Target, a hemerythrin-like domain-containing protein from a hydrothermal vent metagenome: MGNIDKLKQHHIDIKKIAEDMYGHLDEKALSRNATEVRSLMTSVGGKLLVHLSGENSNVYPPLLASEDPAVKATAEKFQKEIEEVKAALASYTGNWPTAASIEGKPAEFIDETKKVFALLTERMAREDKELYTLLPAEDAQPQ

Starting nanobody: QVQLQESGGGLVQAGGSLRLSCAASGNIEIDNARGWYRQAPGKEREFVAAITIDGITVYADSVKGRFTISRDNAKNTVYLQMNSLKPEDTAVYYCASILSRYWGQGTQVTVSS

A model of the two together, with the target as the first chain:
């Protein structure tokens, strides 16, 4: 599996966890027990950490070194915009450190979760369609 | 600034056990979740387990039932108890602060058949 295929698989895995989280966004249920959604937040964070490392190693260096100014400009735009996504994710996880913190303010948690995951989902779709397609065909990976 | 220091790696026979430690020092306003990751030669770094400050745990399917993550908040230390080790568990194991995006230097675990 090539490096870009792995990055796209990370997007699929993250979206599946986000879908699971959306199924738990009920104010009454969360006020009683937020353990499951807190564990799902940790899973997303864990996968994102690996994903961002892979992009920094395998996506941005070749695109930023491109002799094509349009390719380089697109990569620079995506790299600048990811800092806003990363800041939103950091604020989100910092606001909800424990299940008890969610249980205490479930409506606020639901609202922020929907906003953050909409942002993340839109970003991943743009990466698949507009960023990763700028990379040359990957070498065949030995098995 | 935060520093993560792993310890407890080594060589062990298949079926054996190891306990990894991840001590955090420096600015102790640390990530609300600490995790373990591993990377075998030629493979991507993969998630193994994580634990929140209030004790909620998450495990990769490949280690469920064999590995246990725990924490000692007084020592700001997270542990990974690895039982029933298999050769495929051979990797460099990294501790990470998930919120703050700090990585440790890694500790080698080698499981011989």
């Amino acid at each position: 599996m090539g490096n870009i295929d792995k990055l796209k698989q990370h997007h699929i895995d993250i979206k599946k966890i986000a879908e699971d989280m959306y199924g738990h966004l009920d104010e009454k249920a969360l006020s009683r027990n937020a353990t499951e959604v807190r564990s799902l937040m940790t899973s997303v964070g864990g996968k994102l950490l690996v994903h961002l490392s892979g992009e920094n190693s395998n996506v941005y260096p070749p695109l930023l070194a491109s002799e094509d100014p349009a390719v380089k400009a697109t990569a620079e735009k995506f790299q600048k915009e990811i800092e806003e996504v990363k800041a939103a994710l950091a604020s989100y996880t910092g606001n909800w450190p424990t299940a008890a913190s969610i249980e205490g303010k479930p409506a606020e948690f639901i609202d922020e979760t929907k906003k953050v995951f909409a942002l993340l989902t839109e970003r991943m779709a743009r990466e698949d369609k507009e960023l990763y397609t700028l990379l040359p065909a990957e070498d065949a990976q030995p098995q | 600034q935060v520093q993560l220091q792993e310890s407890g790696g080594g060589l062990v026979q298949a079926g054996g056990s190891l306990r990894l430690s991840c001590a955090a020092s420096g600015n102790i306003e640390i990530d609300n979740a600490r995790g373990w990751y591993r990377q075998a030669p030629g493979k991507e770094r993969e998630f193994v387990a994580a634990i929140t400050i209030d004790g909620i745990t998450v495990y990769a399917d490949s280690v469920k039932g064999r590995f246990t993550i725990s924490r000692d908040n007084a020592k700001n230390t997270v542990y990974l108890q690895m039982n029933s080790l298999k050769p495929e568990d051979t990797a460099v194991y990294y501790c990470a602060s998930i919120l703050s995006r700090y990585w440790g230097q890694g500790t080698q675990v080698t499981v011989s058949s």

The site is mostly helical, taking in target residues T35 to V50, K86 and T93, plus P97 to A99, where a loop meets a helix. The nanobody, numbered sequentially along its chain, touches it with all three CDRs and some framework. Every structure and binding change here is computed, not measured.

## Positions 54 and 58

What does D54S/V58R do in CDR2? It is predicted to be severely damaging. Originally, D54 lies against target T98 and hydrogen-bonds to the target's A99 backbone, while V58 rests on target S39 and T42. The mutant has no reliable placement, and neither swap can be blamed alone.

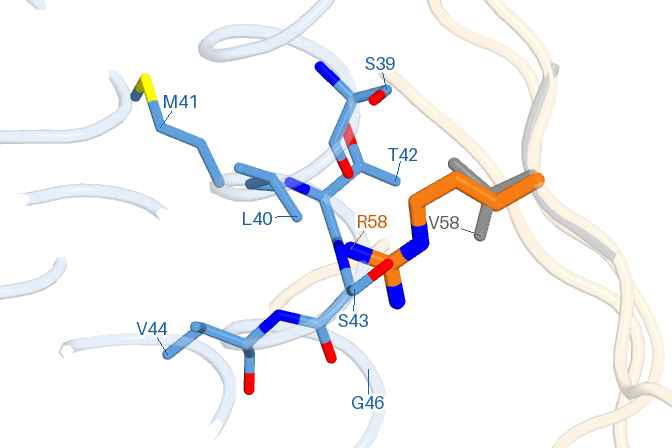
V58R overlaid on the earlier pose near target S39, T42 and S43, with the old side chain gray, the new orange and the target blue. Each close-up shows one of several predicted models, with close polar atoms joined by dashes; the text counts only contacts that most of the models share.

## Position 96

How does A96I fare in CDR3? The swap is predicted to be strongly deleterious. Alanine only grazes target L49, and with isoleucine the complex cannot be modelled confidently. A light contact may not mean spare room.

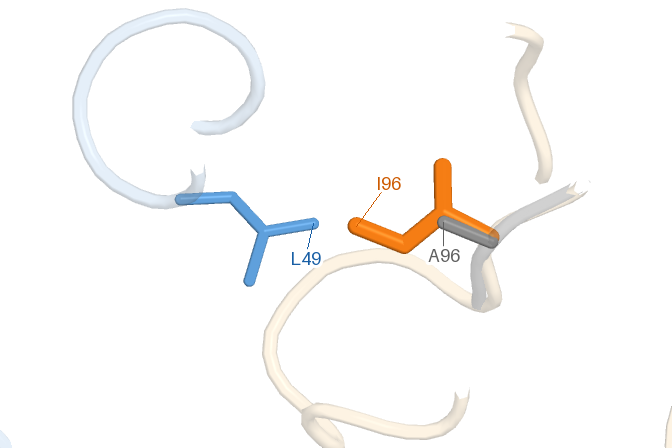
A96I overlaid on the earlier pose beside target L49.

## Position 33

And A33L, in CDR1? This is predicted to be highly damaging. A33 brushes target R38 and T42. The mutant's arrangement is uncertain, perhaps because leucine crowds that helix.

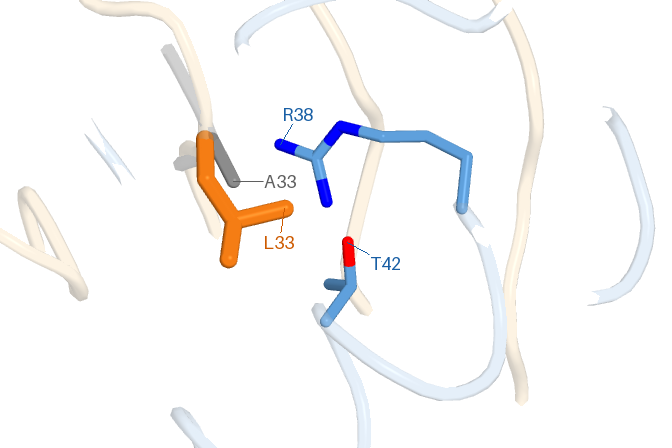
A33L overlaid on the earlier pose by target R38 and T42.

## Position 52

What follows from T52D in CDR2? A strongly deleterious effect is predicted. Threonine sits against target R38, so an acid might seem a natural partner, but no dependable pose emerges. Fit may matter more here than opposite charge.

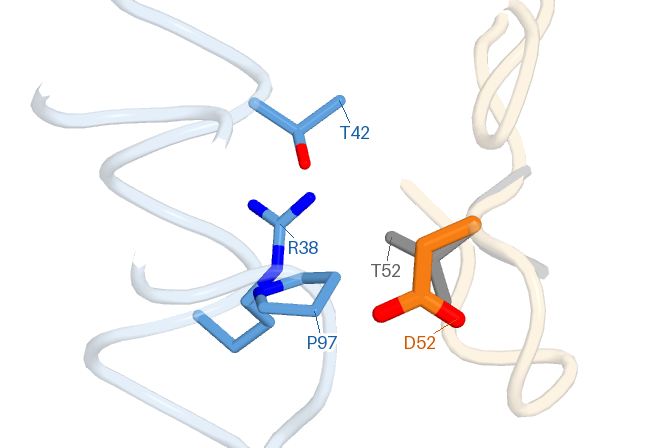
T52D overlaid on the earlier pose near target R38, T42 and P97.

## Position 54

What about D54Y? It is predicted to be very damaging, and the binding mode is unresolved. Aspartate is well suited to accepting a hydrogen bond from the target's A99 backbone, a role a bulky ring probably cannot fill.

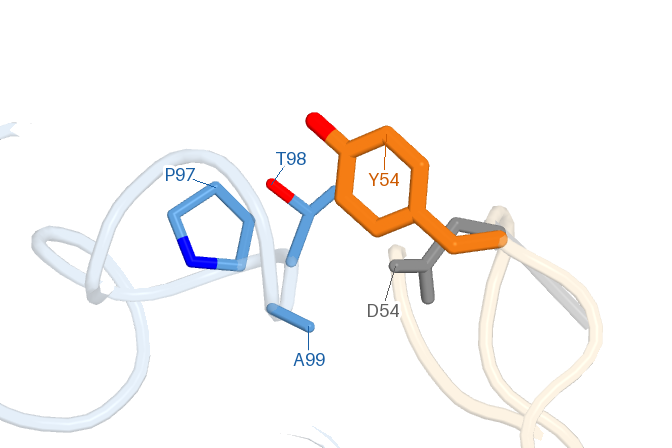
D54Y overlaid on the earlier pose beside target P97, T98 and A99.

## Positions 52 and 96

How does T52E/A96Y compare? The pair is predicted to be severely deleterious. Both swaps enlarge small residues, facing target R38 and L49 respectively. No trustworthy complex results, and their effects cannot be separated.

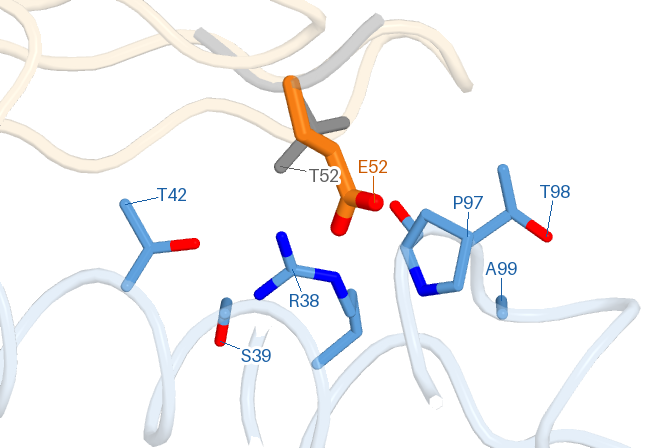
T52E overlaid on the earlier pose near target R38, S39 and T42.

## Proline at 52

What happens with T52P? Heavy damage to binding is predicted, with no clear pose. Proline replaces the threonine against target R38, removing a hydroxyl and a backbone NH, which may disturb CDR2's shape.

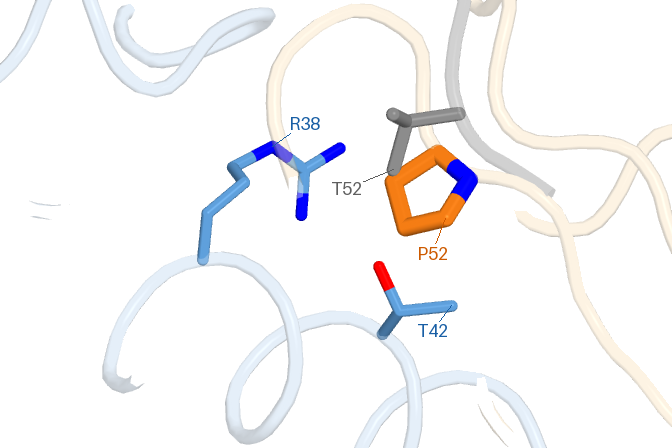
T52P overlaid on the earlier pose by target R38 and T42.

## Positions 32 and 53

What comes of N32L/I53A? This mutant is predicted to be strongly deleterious. In CDR1, N32 hydrogen-bonds to target R38 and the T93 backbone and touches P97; in CDR2, I53 skims target P97 and T98. Leucine lacks asparagine's polar group, but the new contacts are unknown and either swap could be responsible.

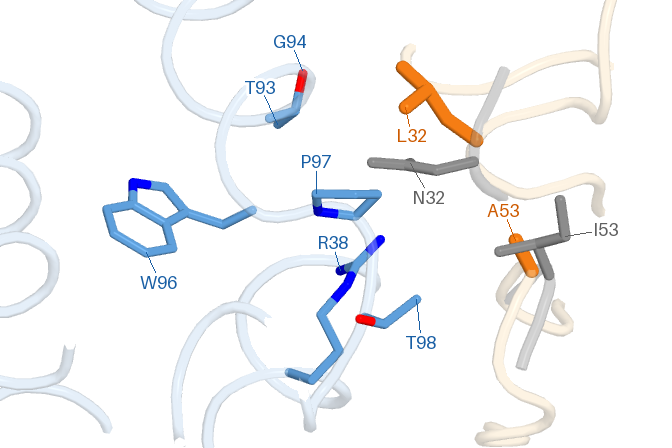
N32L/I53A overlaid on the earlier pose near target R38, T93, P97 and T98.

## Position 56

What is the effect of I56V in CDR2? It is predicted to be damaging. Isoleucine covers target T35, R38 and S39. Valine, one carbon shorter, may cover less, though its placement is unreliable.

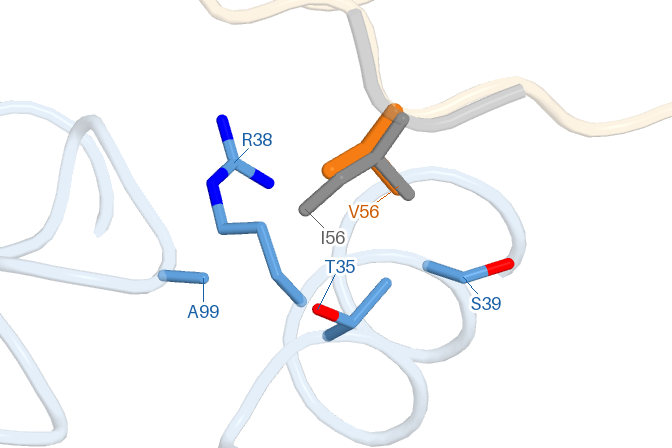
I56V with target T35, R38 and S39.

## Position 50

Where does A50I leave the design? This CDR2 swap is predicted to be highly deleterious. Alanine just reaches target T42, and the mutant yields no convincing pose, suggesting little space for a branched side chain.

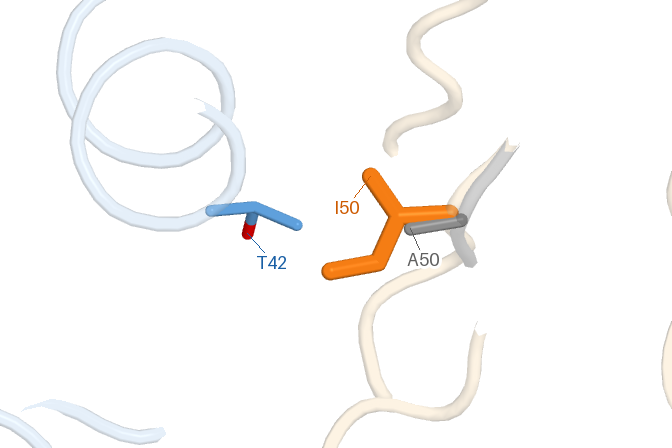
A50I overlaid on the earlier pose beside target T42.

## Serine at 58

How does V58S turn out? It is predicted to be very damaging, leaving the complex poorly defined. Serine may be too small to replace valine's contact with target S39 and T42.

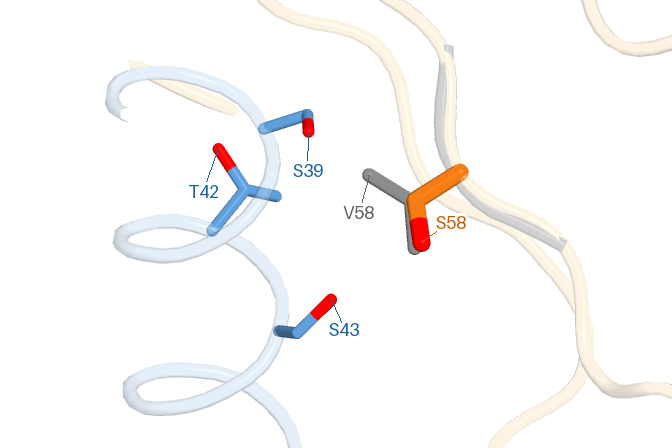
V58S overlaid on the earlier pose near target S39, T42 and S43.

## Position 53

And I53F? The prediction is deleterious. Isoleucine makes only glancing contact with target P97 and T98, and phenylalanine cannot be placed with confidence, so the contacts offer no explanation.

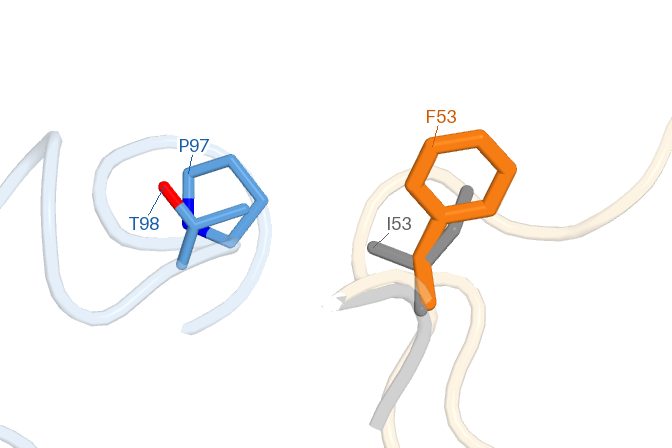
I53F beside target P97 and T98.

## Position 32

What does N32D do? It is predicted to be damaging. The nanobody adopts a different pose, in which D32 grazes target V50 instead of meeting R38, T93 and P97. The added charge may be unwelcome in the original spot.

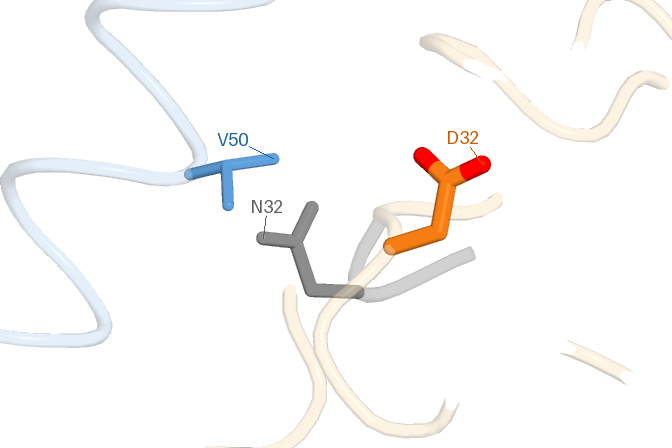
N32D near target V50, with the old binder overlaid on the new pose.

## Glutamine at 58

What about V58Q? It is predicted to be strongly advantageous and becomes the best design so far. Glutamine keeps valine's contact with target S39 and T42, adding hydrogen bonds to the S39 backbone and S43. Its neutral amide seems to have the reach that serine lacks.

Elsewhere, the binder's N32 backbone bonds to target R38, and framework W103 to target S53. Binder Y37 loses its bond to the target's G46 backbone, and binder I56 lets go of target S39.

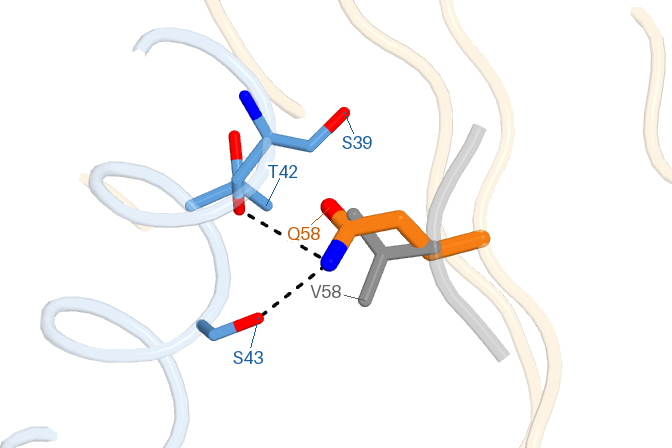
V58Q with target S39, T42 and S43.

## Positions 32 and 101

With Q58 in place, how does N32A/R101W fare? It is predicted to be beneficial, and both swaps are kept. In CDR3, R101 lies on target L49 and close to the like charge of K86. Tryptophan removes that pairing, contacts target L48, L49, L52, K86 and L89, and hydrogen-bonds to the K86 backbone.

A32 gives up the bond to target T93 but retains contact with P97 and its backbone bond to R38. Covering the leucines is a plausible source of the gain, though neither swap is tested alone.

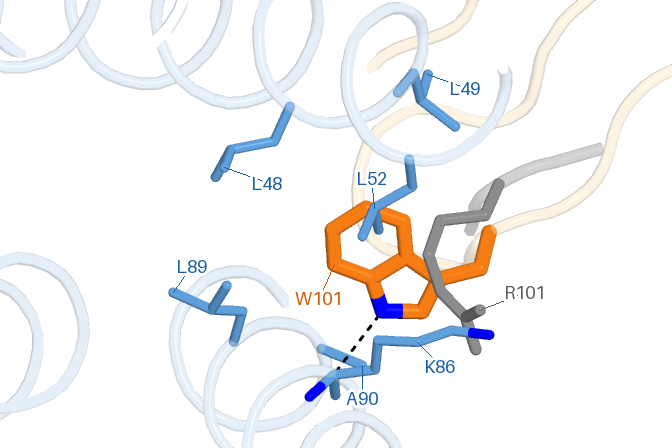
R101W among target L48, L49, L52, K86 and L89.

## Leucine at 52

What does T52L do to the best design so far? It is predicted to be severely deleterious. Leucine touches target T42 as well as R38, but binder A33 loses contact with T42. Two hydrogen bonds also go: the binder's A32 backbone to target R38, and binder D54 to target A99. Together with the other swaps here, this suggests that threonine's particular shape keeps its neighbors seated.

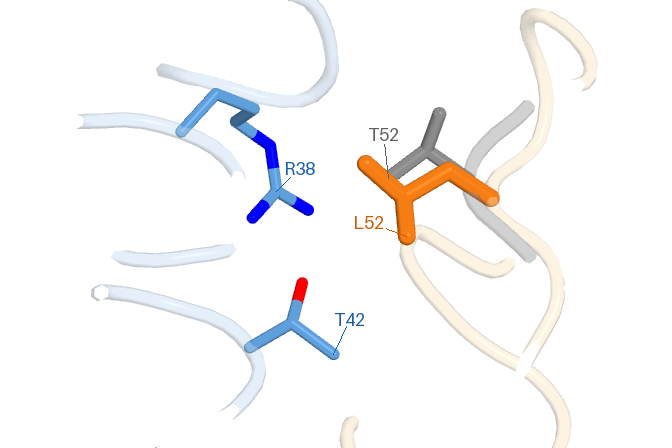
T52L against target R38 and T42.

## Position 99

What results from L99Y in CDR3? This swap is predicted to be advantageous and is kept. Leucine rests on target T93, whereas tyrosine also reaches M41, G45 and L89 and hydrogen-bonds to the M41 and G45 backbones. A ring with a polar tip appears to suit this spot between helices, outweighing the loss of the binder's A32 backbone bond to target R38.

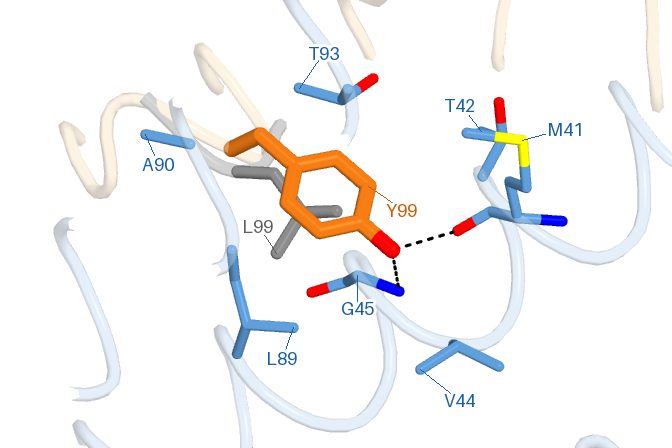
L99Y among target M41, G45, L89 and T93.

## The resulting design

The best design overall carries N32A/V58Q/L99Y/R101W and is predicted to bind far better than the start, with a confidently modelled interface.

Its sequence: QVQLQESGGGLVQAGGSLRLSCAASGNIEIDAARGWYRQAPGKEREFVAAITIDGITQYADSVKGRFTISRDNAKNTVYLQMNSLKPEDTAVYYCASIYSWYWGQGTQVTVSS

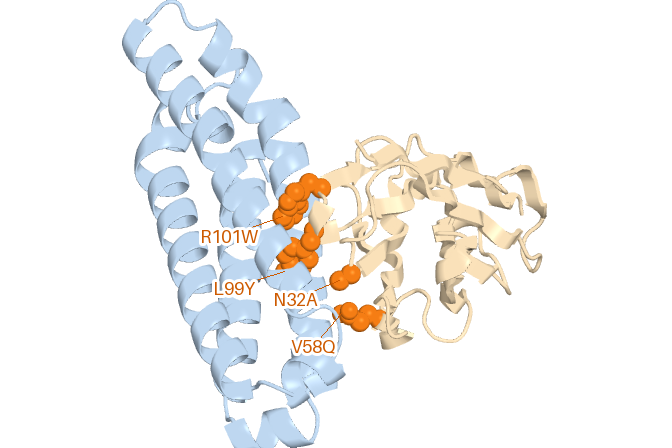
The whole final complex, with the target pale blue, the binder pale orange and the changed side chains as orange spheres.

## What this target wants

The predictions favor a long, neutral, polar side chain at binder position 58, with glutamine bonding to target S39 and S43. In CDR3 they favor aromatics that also hydrogen-bond: tyrosine at 99 toward target M41 and G45, and tryptophan at 101 over the leucines near target K86, the latter assessed only alongside N32A.

They also favor retaining binder T52 against target R38, D54 at the target's A99 backbone, I56 over target T35 and R38, and I53 by target P97. Binder framework residues complete the modelled interface, with Y37 on target V50, E44 bonding to target H10, and W103 to target S53.

The predictions argue against enlarging the binder's alanines at 33, 50 and 96, shortening 56 or 58, adding a ring at 53 or 54, and placing acids at 32 or 52 merely because the target's R38 is nearby.